# Mutating a helical minibinder against an eIF4G2-like protein

The target was eukaryotic translation initiation factor 4 gamma 2-like isoform X2 from Styela clava, and the sequence used may represent a single domain.

Target sequence: MDLTFDLYTDPGFIIVLVSCSLDHITKHSSLAEGIERTQNPLREIKEKERQLLVEIKPVLQKFLHDKPKLQLYALYAVQVFCCNKEFPKGLLLRLFKGLYEEDVVDGRLTMCGRKMLMNSIVERGRHCFR

Starting minibinder, 79 residues: MRSASSSAAARSFSSFLRSLMKAVRRLMRRIAAEVDERLREIGSEEERRELKRAVMEEVGRRKSGFMRAVKEVERALQR

Predicted complex (target, then binder):
């Protein structure tokens, strides 16, 4: 049994965890009340966004460390989250960059997954309903 | 680093934890519903009953895993 180091590796849980994390991060920064999602946020708002990501990254790393398939599900959850928010300006790329720079996801997997997942999201926009 | 700062951070994560638990409960309900739907495709009640027992044991293990994962999230945030 590998349960002590892989507390839980279900893709469904990863999607839920990442979605809740992104909601928390953006609700208190770039999607806070009074900030227009169609405008590029001020630098201090983007800095708060990254600060909150850093605060929650130990949680994300606990489940995603050295798990490339789960990391792809996490990137998928980022794309779905942004789609559900109608693609706030620059948010998708800032979140991908943040996850890569904070060592939550591997950069090579981010490049491959970004290409595939972005094309899938555009082609299958109907998956944004969740 | 001041104790007030730590208290403010802890308070800000309580809403996150409530949302996470709510979403996890929804996920567990969806899994159970999917199991029930797939079991209805089995014509024999005897076969359905036997399969349901085995599948629900696996569903129980998944639910326990979800709850342990939520507890580990909670512990990680308290640091």
């Amino acid at each position: 049994m590998d349960l002590t180091f892989d507390l839980y590796t279900d893709p469904g849980f990863i999607i839920v965890l990442v979605s809740c994390s992104l909601d928390h991060i953006t609700k208190h920064s770039s999607l806070a009340e009074g900030i227009e999602r169609t405008q590029n946020p001020l630098r201090e708002i983007k800095e708060k966004e990254r600060q909150l990501l850093v605060e929650i990254k130990p949680v994300l790393q606990k489940f995603l460390h050295d798990k490339p398939k789960l990391q792809l599900y996490a990137l998928y959850a980022v794309q779905v989250f942004c789609c559900n928010k109608e693609f706030p300006k620059g948010l998708l790329l800032r979140l991908f960059k943040g996850l890569y720079e904070e060592d939550v996801v591997d950069g090579r997997l981010t490049m491959c997954g970004r290409k595939m997942l972005m094309n899938s999201i555009v082609e299958r926009g109907r998956h944004c309903f969740r | 680093m001041r104790s007030a700062s730590s208290s403010a951070a802890a308070r800000s994560f309580s809403s996150f934890l409530r949302s996470l638990m709510k979403a996890v409960r929804r996920l567990m309900r969806r899994i159970a519903a999917e199991v029930d739907e797939r079991l209805r495709e089995i014509g024999s009640e005897e076969e359905r009953r036997e399969l349901k027992r085995a599948v629900m044991e696996e569903v129980g293990r998944r639910k326990s895993g979800f709850m342990r994962a939520v507890k580990e999230v909670e512990r990680a945030l308290q640091r």

The site was largely helical. Target residues F13, L17, C20, I56, V59 and F63 offered nonpolar surface, accompanied by the polar S21 and H24 and the charged D10 and K62. The binder met them with two helices.

All structures and binding effects here came from computation, and none was measured. Each trial was compared with the baseline, meaning the best design up to that point.

## Trial 1: F16E

Binder F16, on helix 1, rested against target C20, S21, H24 and I56. Replacing it with glutamate had a strongly negative predicted effect.

The variant could not be placed reliably on the target. Glutamate probably lost the ring's broad packing surface while bringing a charge, which is costly to bury, into a partly nonpolar patch.

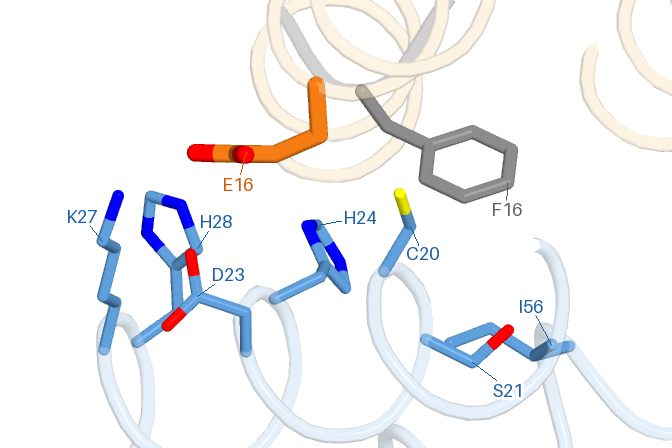
F16E beside target C20, S21, H24 and I56, with the old side chain gray, the new one orange and target residues blue. The close-ups each come from a single predicted structure, whose polar contacts are dashed; the description keeps to bonds found in a majority of the models.

## Trial 2: S12K/F13I/L77I

On binder helix 1, S12 grazed target H24 and F13 leaned against it. On helix 2, L77 touched target V59. The triple mutant underperformed badly in silico.

No dependable binding mode emerged. Isoleucine branches close to the backbone and may have fitted poorly at either position, but the individual effects could not be separated.

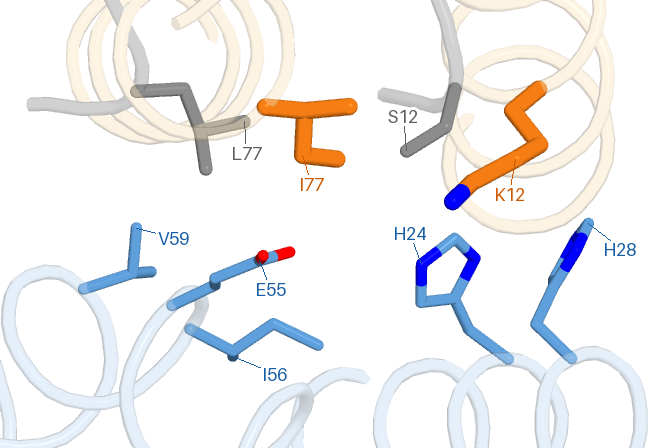
S12K and L77I with target H24, H28, E55, I56 and V59.

## Trial 3: L20F

Binder L20, on helix 1, lay against target L17 and C20. With phenylalanine in its place, the design underperformed in silico.

Its position on the target became uncertain. Both side chains are hydrophobic, so the likely problem was shape: a larger, rigid ring may not settle where leucine does.

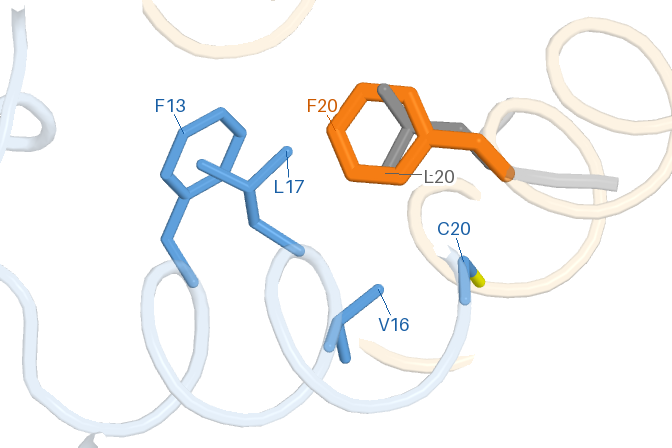
L20F near target F13, V16, L17 and C20.

## Trial 4: F16H/V24S/F66L

Binder F16 covered target C20, S21, H24 and I56. Binder V24, on helix 1, met target F13, while binder F66, on helix 2, met target D10 and F13. The predicted effect of changing all three was strongly negative.

No trustworthy complex was obtained. Each mutation reduced size or hydrophobic character, plausibly weakening the nonpolar face of both helices at once.

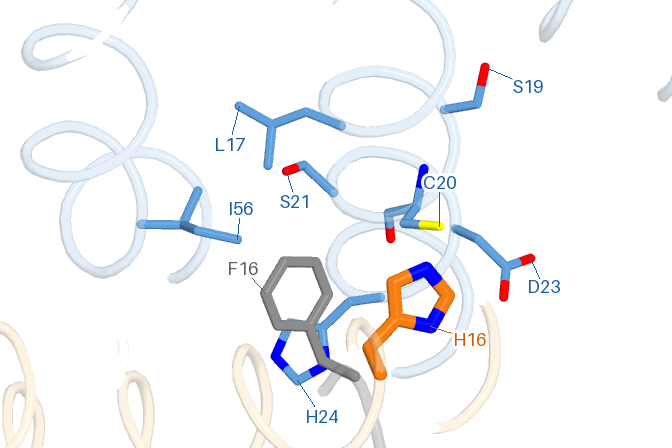
F16H, laid onto the baseline pose, among target C20, S21, H24 and I56.

## Trial 5: S12R

Binder S12 made only glancing contact with target H24. The arginine variant outperformed the baseline in silico and replaced it.

R12 reached along target H24, H28 and L52 and formed a salt bridge with target E55. Elsewhere, binder R62 gained contact with target F5. Arginine's long chain and charged tip probably supplied packing and charge pairing beyond serine's reach, enough to offset the nearby positive charge of target K48.

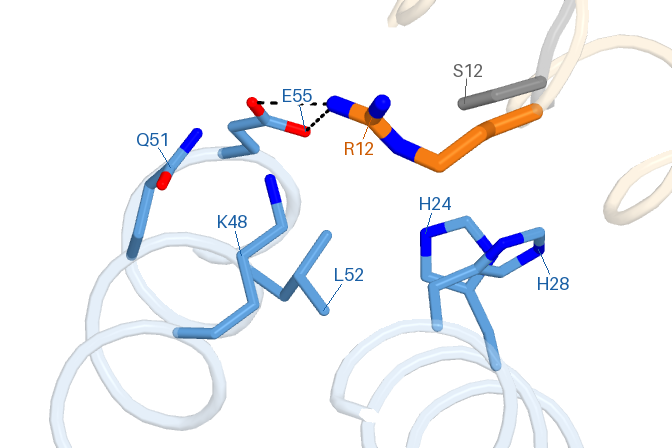
S12R with target H24, H28, K48, L52 and E55.

## Trial 6: E57G

Binder E57, on helix 2, had no persistent contact with the target. The predicted effect of glycine was neutral, and the mutation was not kept.

G57 also stayed clear of the target, although binder F66 lost a contact with target F5. Glycine tends to destabilize helices, but no net cost was apparent here.

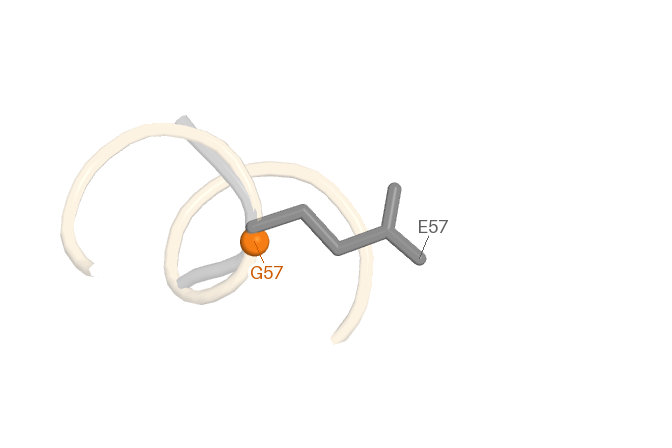
E57G, with the old binder laid onto the new pose and no target residue close enough to draw.

## Trial 7: R12I/V24E/R61A

Binder R12 lay along target H24, H28 and L52 and paired with target E55. Binder V24 touched target F13, and binder R61, on helix 2, brushed target D2 and F5. This combination underperformed by a wide margin in silico.

The variant had no well-defined placement. Isoleucine could not preserve the salt bridge, and glutamate put a charge where valine had met an aromatic ring. Either could have contributed, and R61A was not tested separately.

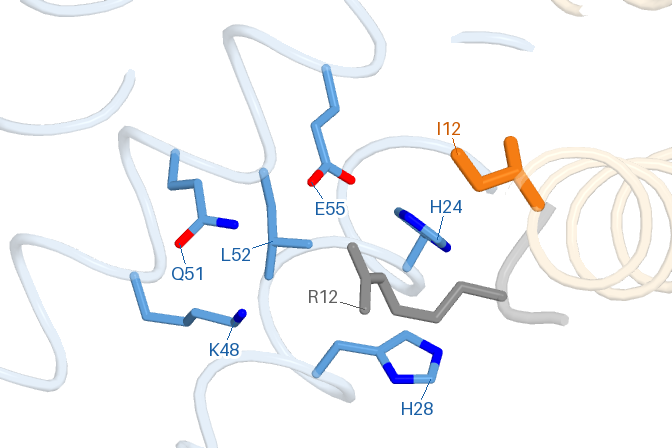
R12I, laid onto the baseline pose, near target H24, H28, L52 and E55.

## Trial 8: F16L/L27Y/A69V

On binder helix 1, F16 contacted target C20, S21, H24 and I56, and L27 sat against target G12. On helix 2, A69 touched target L7, F13 and F63. Together the mutations had a large negative predicted effect.

L16 retained only target C20 and H24. Y27 kept target G12 and hydrogen-bonded to target D10, while V69 added target Y8. Binder F13 gained target H24 and I56, and binder F66 gained target L7, but binder R12 lost its packing against target H24, H28 and L52. The losses around binder positions 12 and 16 may have outweighed all these additions.

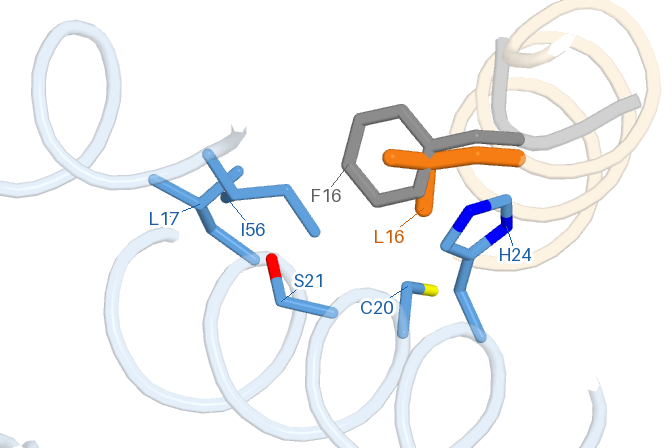
F16L facing target C20, S21, H24 and I56.

## Trial 9: A76M

Binder A76, near the end of helix 2, touched target V59. Methionine had a positive predicted effect, and this variant, still carrying S12R, became the baseline.

M76 spread across target P58, V59 and K62. Binder F13 gained contact with target H24, while binder R62 and F66 lost target F5. The flexible, nonpolar methionine probably covered surface that alanine left exposed, including the hydrocarbon portion of the target lysine.

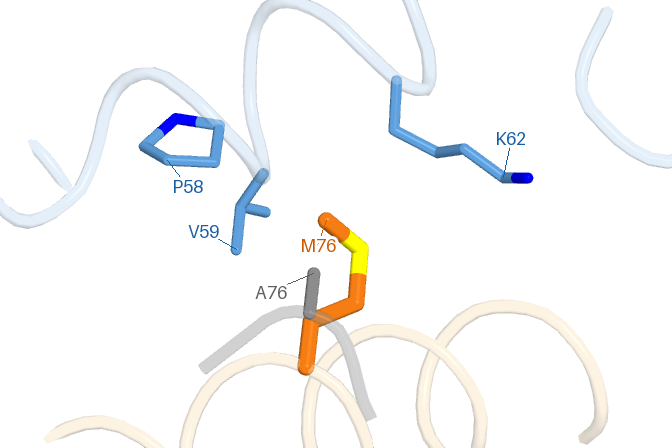
A76M against target P58, V59 and K62.

## Trial 10: R62W

Binder R62, on helix 2, formed a salt bridge with target D10. The tryptophan variant underperformed sharply in silico.

W62 lay against target F5, the binder shifted, and binder R12 lost contact with target H24. Aromatic packing apparently could not compensate for losing a flexible, charged side chain and disturbing the fit elsewhere.

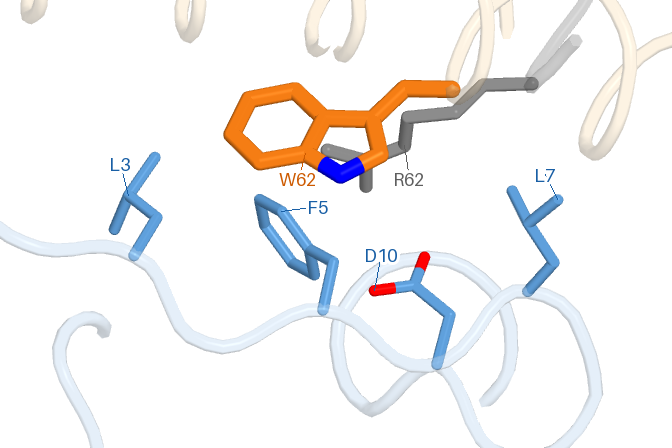
R62W near target F5, L7 and D10.

## Trial 11: A23F

Binder A23, on helix 1, lightly touched target V16 and C20. For phenylalanine, the predicted effect was strongly negative.

F23 made fuller contact with both residues, but binder R12 again lost target H24. The local contacts alone did not explain the result. One possibility is that the ring wedged helix 1 away from its preferred position.

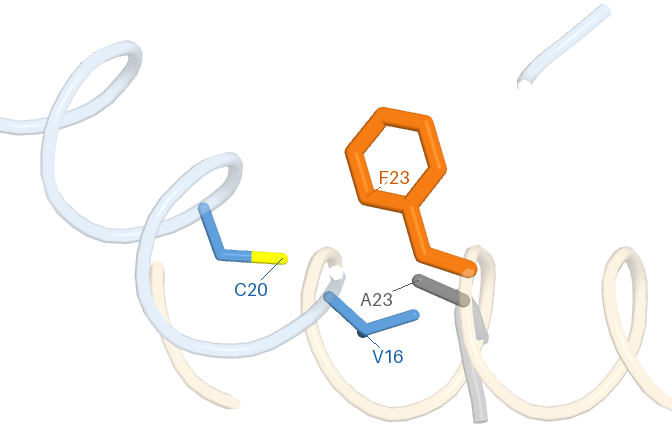
A23F beside target V16 and C20.

## Trial 12: V24F

Binder V24 nestled against target F13. Enlarging it to phenylalanine produced a design that greatly underperformed in silico.

No reliable pose was found. Although aromatic rings can pack well together, this space probably suited a compact nonpolar side chain. That reading was also consistent with the earlier mixed trials containing polar V24S and V24E.

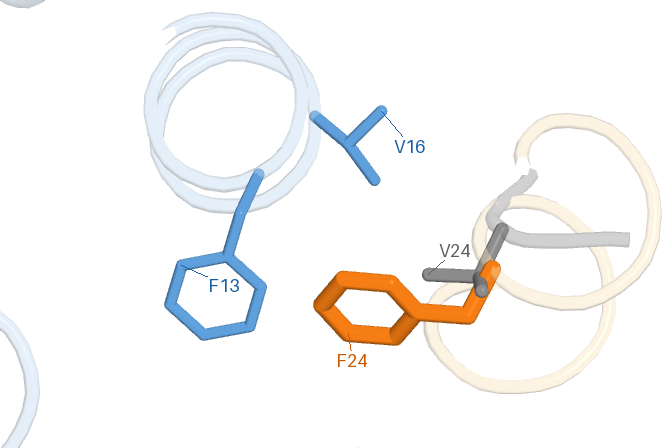
V24F next to target F13 and V16.

## Trial 13: R68K

Binder R68, on helix 2, only skimmed target Y8. The lysine variant performed on a par with the baseline in silico and was not retained.

K68 kept the positive charge but made no lasting target contact, suggesting that the touch on Y8 mattered little.

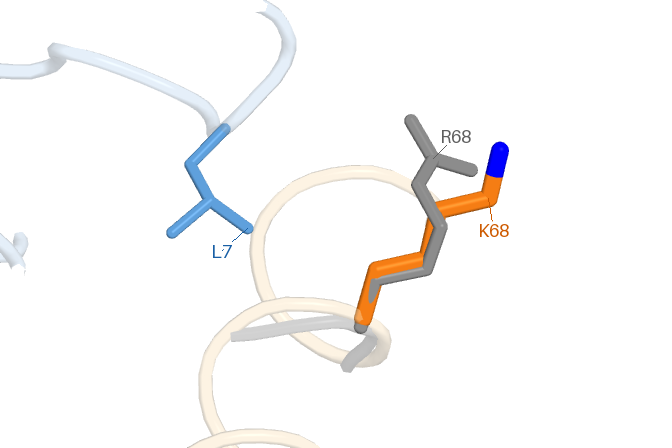
R68K near target L7.

## Trial 14: R68V

Binder R68, with its marginal contact to target Y8, was next changed to valine. The predicted effect was negligible, so arginine stayed.

V68 did not engage the target consistently either. Taken with R68K, this implied that neither length nor charge was important here.

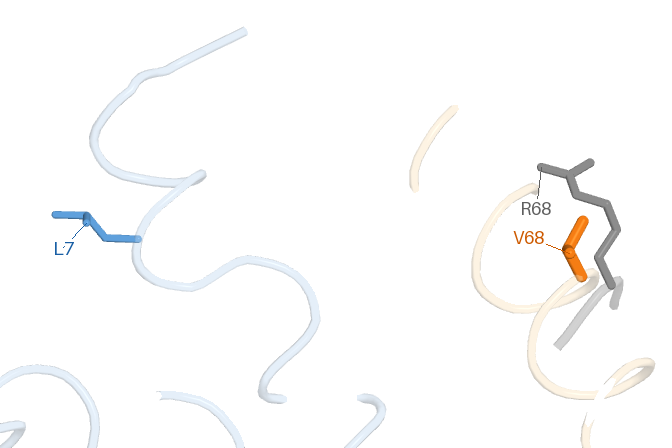
R68V near target L7.

## Trial 15: A9Q/A23G/A69N

On binder helix 1, A9 had no regular target contact, and A23 grazed target V16 and C20. On helix 2, A69 touched target F13 and F63. The triple mutant outperformed the baseline in silico, and all three mutations were carried forward.

The binder settled into a shifted pose. Q9 brushed target E55, G23 grazed only target V16, and N69 kept target F13 and F63. These modest contact changes did not explain the gain. Repositioning may have helped, but no single mutation could be credited.

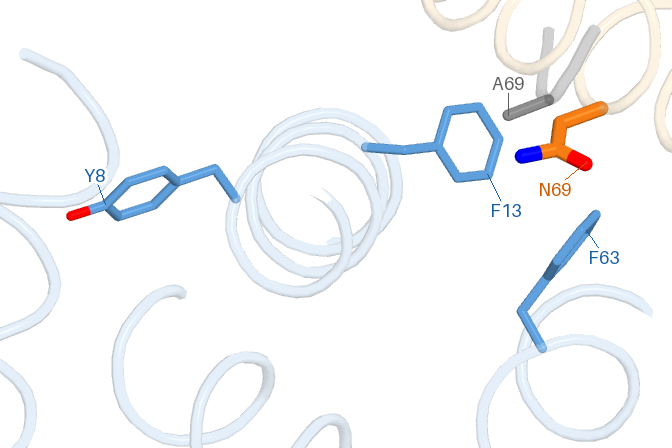
A69N with target Y8, F13 and F63.

## Trial 16: L20F/I31Y/V73A

On binder helix 1, L20 contacted target L17 and C20, while I31 had no stable partner. On helix 2, V73 lay against target V59 and F63. The combined predicted effect was strongly negative, and the baseline stood.

F20 added target F13 and V16, and Y31 hydrogen-bonded to target D10. However, A73 lost target F63, and binder R12 moved away from target H24, H28 and K48. L20F had already underperformed alone, making it a plausible contributor despite its wider contacts.

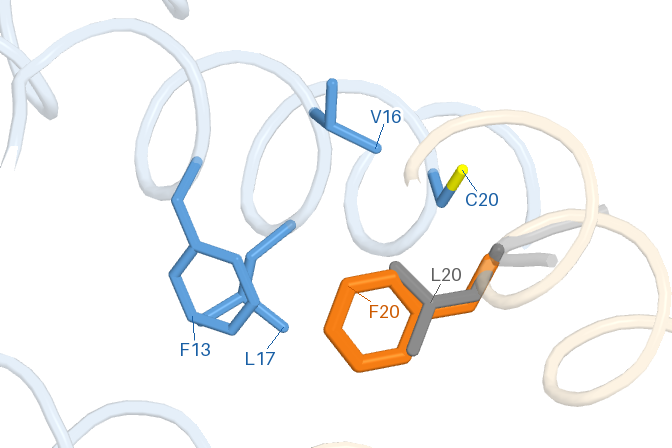
L20F among target F13, V16, L17 and C20.

## The resulting design

The best design came from trial 15 and carried A9Q/S12R/A23G/A69N/A76M. It far outperformed the starting binder in silico, and its interface was predicted with confidence.

Final sequence: MRSASSSAQARRFSSFLRSLMKGVRRLMRRIAAEVDERLREIGSEEERRELKRAVMEEVGRRKSGFMRNVKEVERMLQR

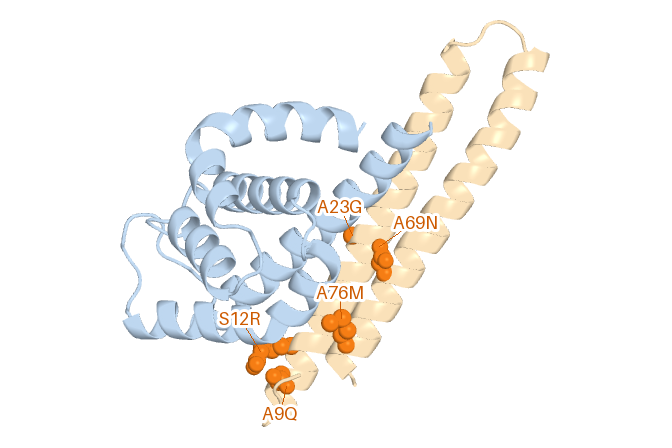
The final complex, with the target pale blue, the binder pale orange and the mutated side chains as orange spheres.

## What this target wants from a binder

The predictions favored a closely fitted hydrophobic core. On binder helix 1, that meant aromatic F16 against target C20, S21, H24 and I56, aliphatic L20 against target L17 and C20, and compact V24 against target F13. On helix 2, binder F66 also met target F13, while binder V73 and L77 covered target V59, although these three were changed only in combinations.

Around that core, the predictions favored long, flexible side chains: binder R12 to pack along target H24, H28 and L52 and pair with E55, and binder M76 to cover target P58, V59 and K62. Arginine was preferred to tryptophan at binder position 62, where it finally lay against target F5, Y8 and T9 and hydrogen-bonded to T9. Binder E72 kept a salt bridge with target K62 but was never varied. Binder positions 57 and 68 tolerated the substitutions tried.

The predictions argued against a negative charge at binder position 16 and bulky rings at positions 20, 23, 24 and 62. New local contacts were not enough: every variant that lost the packing between binder R12 and target H24 was predicted to do much worse, whatever it gained elsewhere.